Minibinder variants against holo-[acyl-carrier-protein] synthase

The target was holo-[acyl-carrier-protein] synthase from Bacillota: MRGIGVDIVDLDRLDIDNLHFVERILTVEEYQIFRMIHTQQRKLEFLGGRFAGKEAYLKAHHTGLGGIDFHDIQILNDETGCPYLNDKKAHISISHEKKYAIAFVVLEE

The starting minibinder was: MRVIIVEKSPGKYEITFEEGKDRKTYEVEAKTDKELAEKLRALLREALKLDDPRVLMKVAEGFVALLRMFGGKARVEISASGHQ

In silico complex, binder last:
């Protein structure tokens, strides 16, 4: 059966001012994007989306990613604004509803 | 938590929730994907202990889309951080 992971993150539980927490989740390139975000709400959505996305990715690989760190997982946006993973065999969707980020990750075979 | 959805025949679904040693299976009838999503939302509300209907509907609609994409069978690992 194909690997599918979903994660839901409560944005109110994120501390964007905790640099150790943020740096544990975000890659260097993701952090550079994060720094350029001007509003606290959008920072929360970005961080929450990346956290949910990386958790969903790990869930989709439930048996096989021993030793992989959040820094090994990178989620960027293409020219249309759609998220994509650095793993080309994985597909991701991220959405937001008020106080939550929701991520779905589906693995190719 | 693992959610397993199987379309047994047109309009008839078996939905299983597994968490640790707990396993609950529901048989669900739905005439449309929208009706399936609404019933799945109700089940997910209880399973995730999450009381936000818009979030739950987005998740339920996502599960239905995945079910169709993969030919009537989907096995999904899901959690909600911050659920208490």

All structures and changes in binding described here came from prediction, not from measurement.

The first candidate carried Leu66Arg, in the binder's second helix, where leucine lay against the target's Ile4 and Phe104. It ranked lower than the starting design and was set aside. Arginine reached the same residues, so the likely cost was placing a charge on a hydrophobic patch.

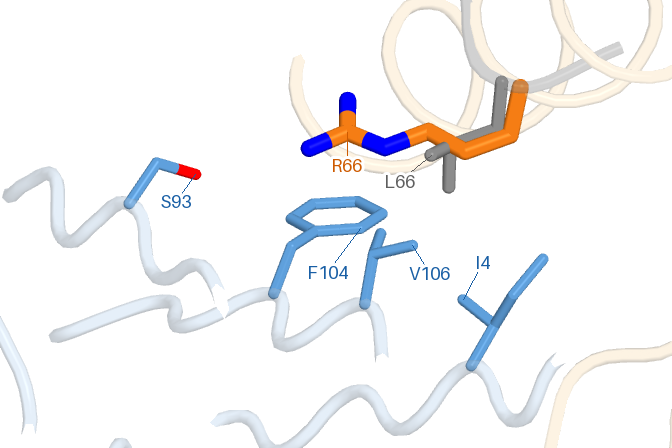
Leu66Arg beside target Ile4, Ser93, Phe104 and Val106, with the old side chain gray, the new one orange and target residues blue. Dashes in these pictures mark polar contacts in a single prediction; the description keeps to bonds found in a majority of the models.

Val55Arg changed a residue of the same helix that sat among the target's Ile8, Glu97, Tyr100 and Ile102. The modelled interaction got far weaker, and valine stayed. The binder could no longer be placed reliably on the target, perhaps because a long, charged side chain did not fit this largely nonpolar site.

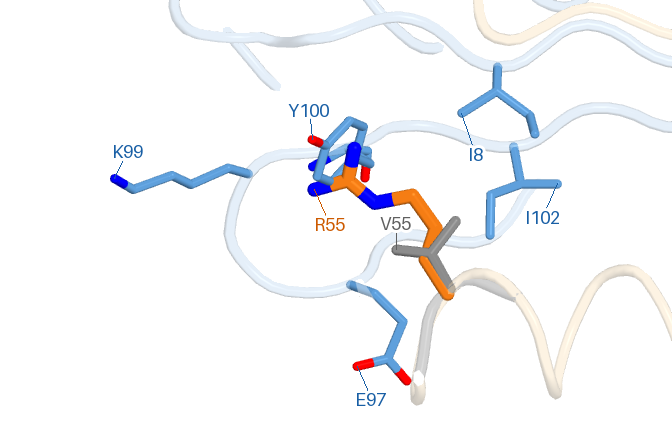
Val55Arg laid onto the earlier design's pose, with target Ile8, Glu97, Lys99, Tyr100 and Ile102.

In a loop near the binder's C-terminus, Gly82Glu replaced a glycine that only grazed the target's Asp10 and Arg13. The ranking hardly moved, and the mutation was not kept. Glutamate found no lasting partner, which suggested that it gained nothing from the opposite charge of target Arg13.

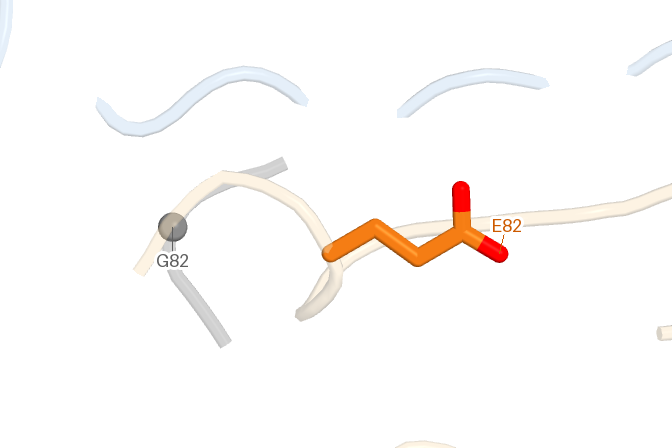
Gly82Glu, with the old binder laid onto the new pose and no target residue near enough to draw.

Ser79Trp fell in the binder's fourth strand. The serine's backbone paired with target Val6 and Ile8, and the residue also hydrogen-bonded to target Asp7 and Lys59. The mutation was predicted to diminish binding and was dropped. No dependable bound arrangement emerged; the bulky indole may have crowded the paired strands.

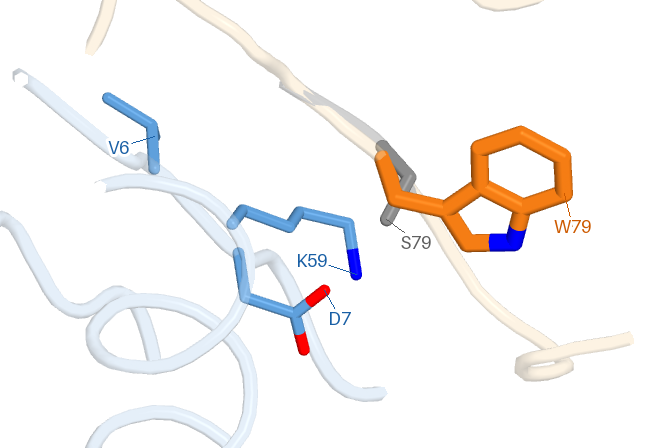
Ser79Trp with target Val6, Asp7 and Lys59.

Lys73Phe+Ile78Tyr altered two residues of that strand, the lysine resting on target Met1 and the isoleucine on target Val6. This candidate ranked far lower and was discarded. Its position on the target was uncertain. An aromatic ring at 78 might have disturbed the strand pairing, but the effects of the two mutations could not be separated.

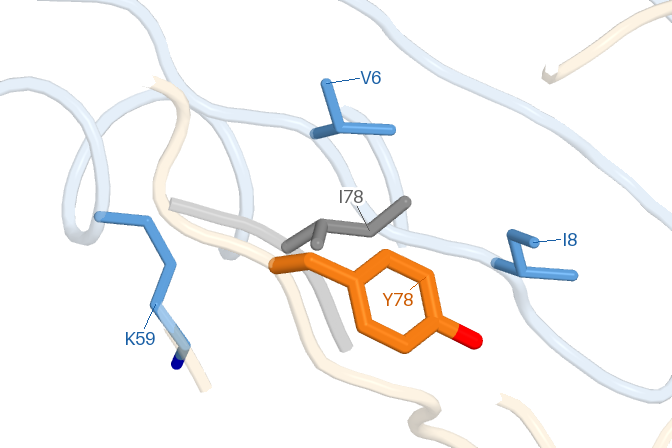
Ile78Tyr with target Val6, Ile8 and Lys59.

Ser79Gly removed the binder side chain that hydrogen-bonded to target Asp7 and Lys59. The modelled interaction got stronger, and this candidate became the working design. Glycine gave up those bonds while keeping the backbone pairing with target Val6 and Ile8. Taken with the tryptophan result, this suggested a tight spot where small size mattered more than polar contacts.

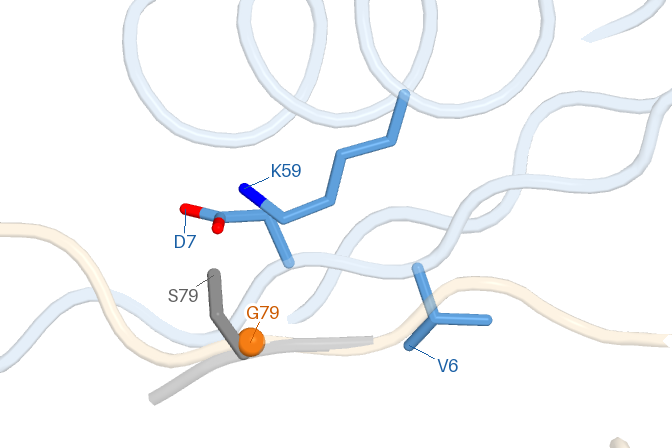
Ser79Gly with target Val6, Asp7 and Lys59.

Next came Leu50Val+Val55His. The binder's Leu50, in a loop, leaned on target Ile8 and Tyr100, while its Val55 touched those residues plus target Glu97 and Ile102. The pair was predicted to diminish binding greatly, and neither mutation was retained. The model gave no trustworthy placement. A shorter residue at 50 or a polar ring at 55 could each have spoiled the packing on their shared patch.

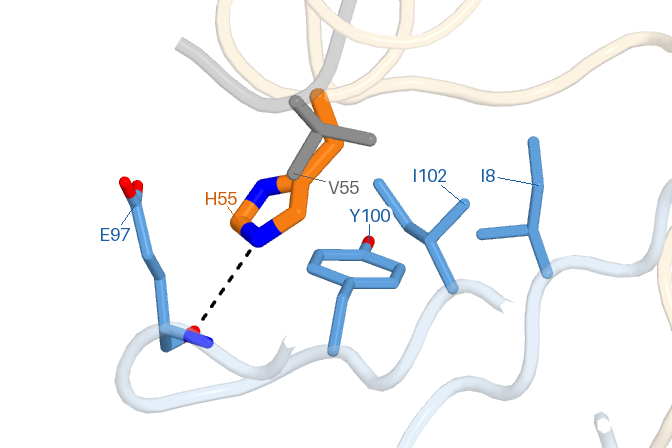
Val55His with target Ile8, Glu97, Tyr100 and Ile102.

Arg54Leu replaced an arginine of the binder's second helix that lay along target Glu97 and formed a salt bridge with it. The candidate ranked lower than the working design, so arginine remained. Leucine made only glancing contact with that glutamate, and the loss of a long, oppositely charged partner was the probable cost.

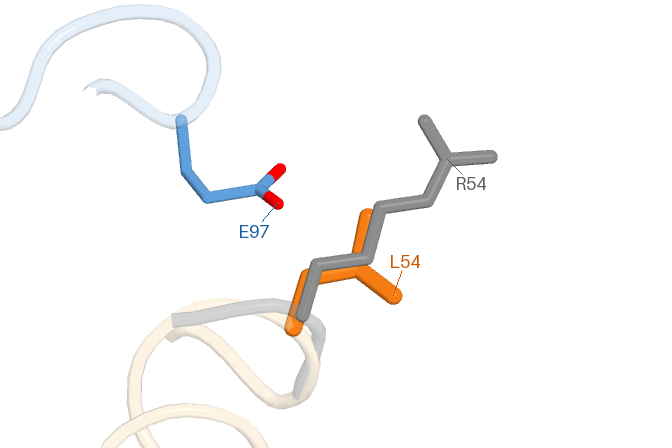
Arg54Leu with target Glu97.

Gly79Trp+Ala80Val changed neighbors in the binder's fourth strand. Glycine paired through its backbone with target Val6 and Ile8, and alanine scarcely reached target Asp7 and Ile8. The modelled interaction became much weaker, and both mutations were left behind. The backbone pairing survived, tryptophan pressed on target Lys59 and valine met target Ile8, but the binder's Glu77 lost contact with target His62. Tryptophan was the likelier cause, given its earlier result, although valine was not tested alone.

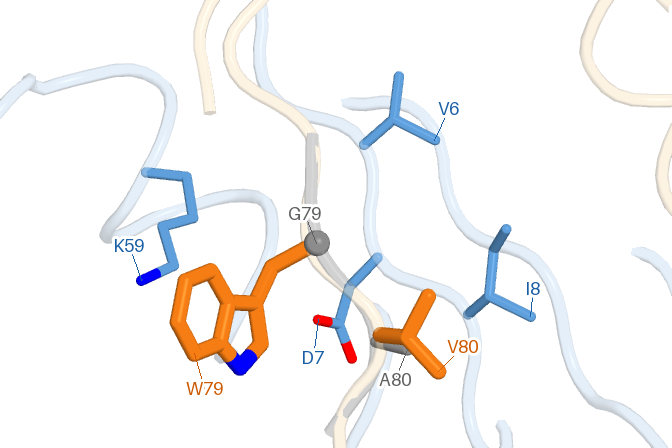
Gly79Trp+Ala80Val with target Val6, Asp7, Ile8 and Lys59.

In the binder's second helix, Val59Phe+Phe70Leu enlarged a residue touching target Ile8 and Ile102 and shrank one covering target Arg2, Ile4 and Val106. The result ranked far below the working design and was not kept. With no reliable model of the complex, crowding at 59 and lost coverage at 70 both remained possible explanations.

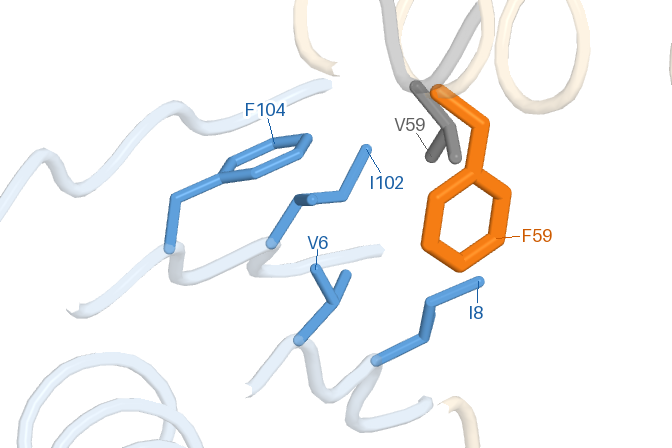
Val59Phe with target Val6, Ile8, Ile102 and Phe104.

Val55Leu added one carbon to the binder residue nestled among target Ile8, Glu97, Tyr100 and Ile102. It was predicted to diminish binding, and valine was retained. Leucine touched the same residues, so the contacts alone did not explain the drop. Alongside the arginine and histidine candidates, it suggested that the site preferred valine's compact, branched shape as well as its hydrophobicity.

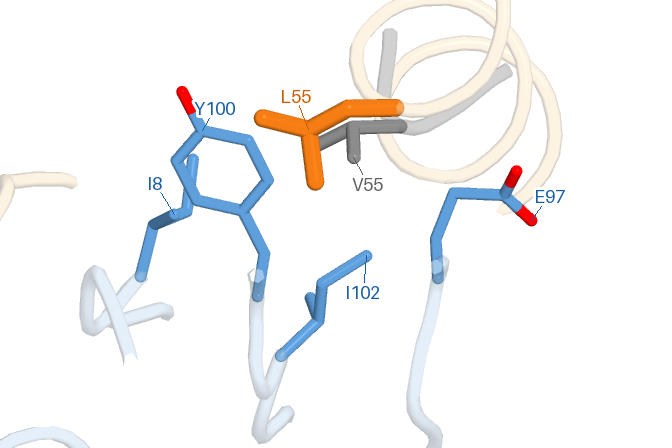
Val55Leu with target Ile8, Glu97, Tyr100 and Ile102.

Glu77Gln neutralized a binder strand residue that made backbone hydrogen bonds to target Ile4 and Val6 and lay against target Lys59 and His62. Predicted binding was essentially unchanged, and the working design kept glutamate. Glutamine preserved the backbone bonds and the contact with Lys59, though not with His62. The negative charge apparently contributed little.

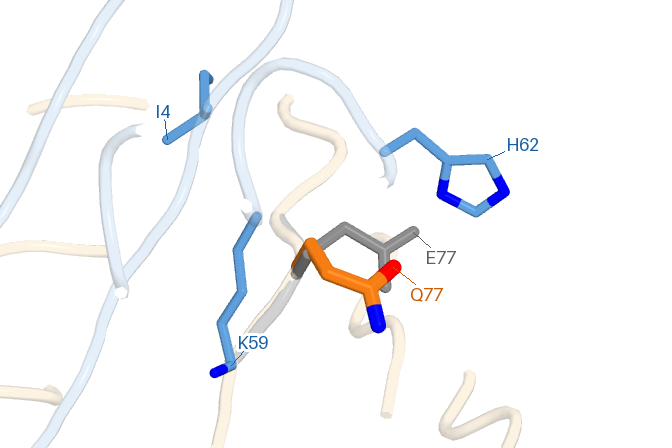
Glu77Gln with target Ile4, Lys59 and His62.

Ala80Ile put a larger side chain on the binder's fourth strand, where alanine only brushed target Asp7 and Ile8. This candidate ranked far higher and became the working design, with Gly79 carried along. Isoleucine settled against target Ile8, although the binder's Val59 lost its contact with target Ile102. A branched, hydrophobic residue well suited to strands probably filled space that alanine had left empty. That also made valine a less likely culprit in Gly79Trp+Ala80Val.

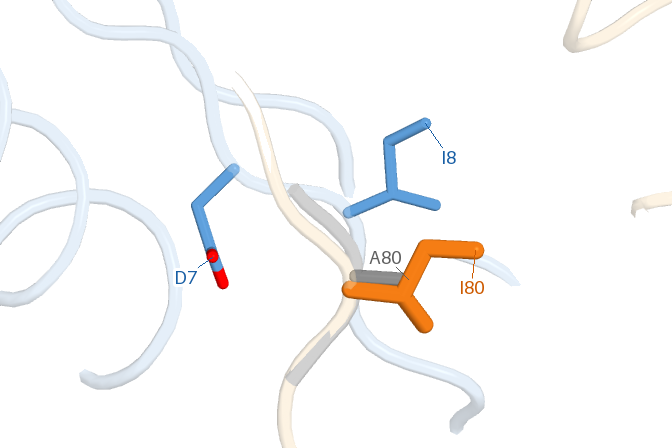
Ala80Ile with target Asp7 and Ile8.

Arg54Lys exchanged one positive residue for another on the binder's helix. The arginine formed a salt bridge with target Glu97 but also sat near the like charge of target Lys98. The two versions ranked about level, and arginine stayed. Lysine still lay along Glu97, without the salt bridge or the close approach to Lys98. Since leucine had ranked lower, a long, positive side chain seemed to matter more than a particular salt bridge.

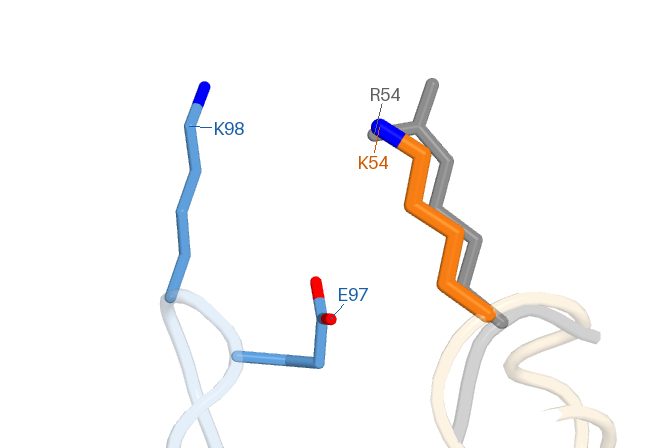
Arg54Lys with target Glu97 and Lys98.

Arg2Leu changed the binder's first strand, at a residue in marginal contact with target His62. The modelled interaction was about as strong as before, and the mutation was not adopted. Leucine made no persistent contact, and the binder's Glu77 also came away from His62, suggesting that this target histidine was of minor importance.

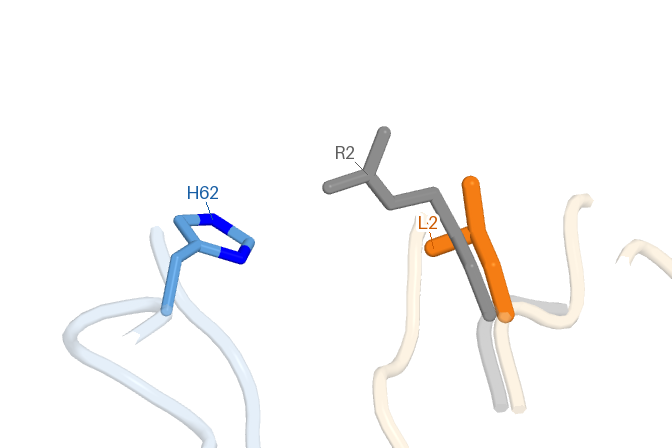
The binder's Arg2Leu with target His62.

Asp52Lys+Ala74Ile combined a charge reversal in a binder loop, where aspartate touched target Tyr100, with a change in the fourth strand, where alanine hardly reached target Met1 and Ile4. Together they were predicted to boost binding, and both entered the working design. Lysine kept the contact with Tyr100, while isoleucine now rested on Ile4. The added hydrophobic packing was a plausible reason, but neither mutation was tried alone, so the credit belonged to the pair.

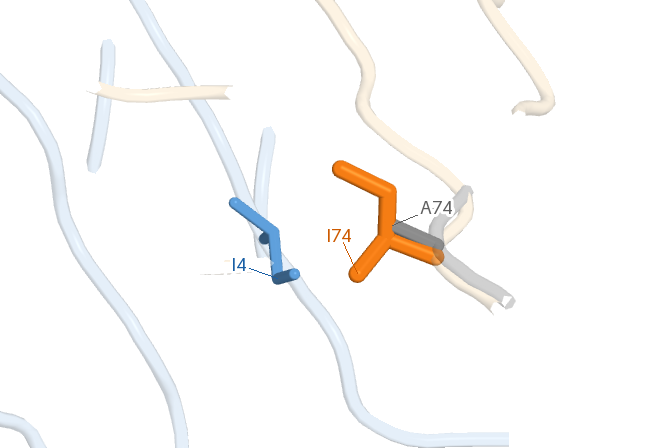
Ala74Ile with target Ile4.

Val55Arg+His83Arg replaced the binder valine lying among target Ile8, Glu97, Tyr100 and Ile102, along with a loop histidine resting on target Phe21. The candidate ranked lower and was passed over. Arg55 held on to Glu97 alone and came near the positive target Lys98, while Arg83 merely skimmed target Arg13. The binder's Leu50 lost target Ile8 and Tyr100 and its Arg54 lost its packing on Glu97, though its Val59 regained target Ile102. The losses clustered around position 55, consistent with the effect of Val55Arg alone, but the change at 83 may have contributed.

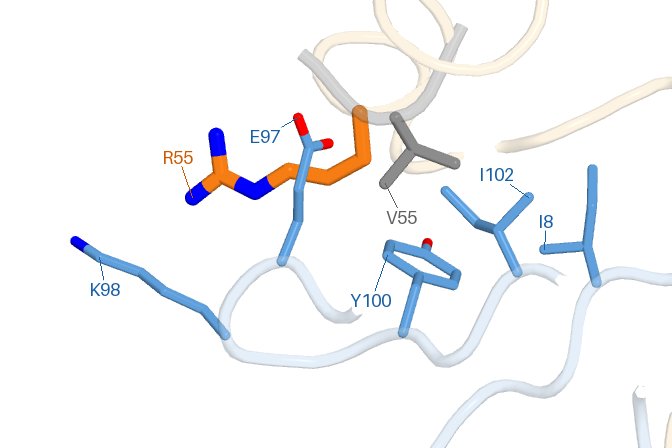
Val55Arg with target Ile8, Glu97, Lys98, Tyr100 and Ile102.

Gly71Ser+Arg75Ser changed a binder loop glycine with no stable target contact and a strand arginine lying against target Met1. Predicted binding stayed about the same, and neither mutation was carried forward. Ser71 found no regular partner, Ser75 still touched Met1, and the binder's Glu77 slipped off target His62. The contact at 75 apparently needed neither arginine's length nor its charge.

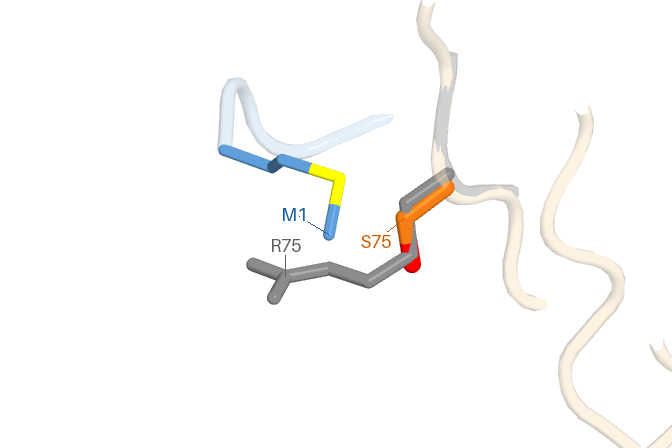
Arg75Ser with target Met1.

The best design overall carried Asp52Lys+Ala74Ile+Ser79Gly+Ala80Ile. It ranked far higher than the starting design, and its interface was predicted with confidence.

Its sequence was: MRVIIVEKSPGKYEITFEEGKDRKTYEVEAKTDKELAEKLRALLREALKLDKPRVLMKVAEGFVALLRMFGGKIRVEIGISGHQ

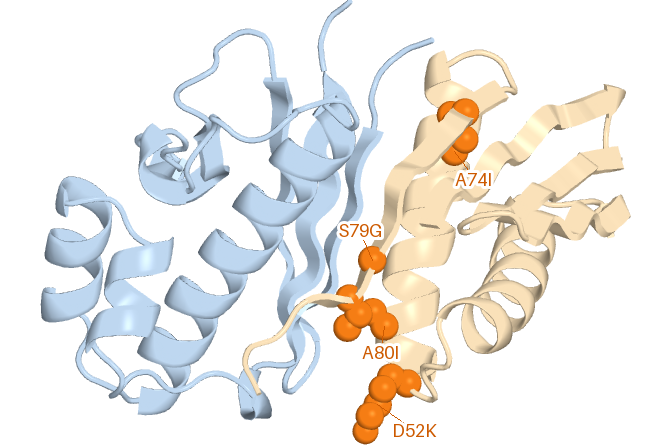
The whole final complex, with the target pale blue, the binder pale orange and side chains that differ from the start as orange spheres.

Overall, the predictions favored a binder that paired its fourth strand with the target strand running from Ile4 to Ile8, through the backbone of binder positions 77, 79 and 81. Hydrophobic, branched side chains at binder positions 74, 76, 78 and 80 covered target Ile4, Val6 and Ile8. Isoleucine at 80 gave the clearest single gain, whereas isoleucine at 74 was supported only together with lysine at 52. At 79, glycine was preferred even at the price of serine's hydrogen bonds.

Beside that strand, the binder's Leu50, Val55, Val59, Phe63, Leu66 and Phe70 covered a nonpolar surface that extended to target Tyr100, Ile102, Phe104 and Val106. Here the predictions favored compact valine at 55, uncharged leucine at 66 and a long, positive residue at 54 next to target Glu97. They disfavored arginine at 55 or 66, leucine at 54 or 55, and tryptophan at 79. Aromatic rings at 59 and 78 were also suspect, though each was seen only alongside another mutation. The substitutions tried at binder positions 2, 71, 75, 77 and 82 made little difference, so the modelled interaction appeared to depend mainly on uncrowded strand pairing and closely fitted hydrophobic side chains.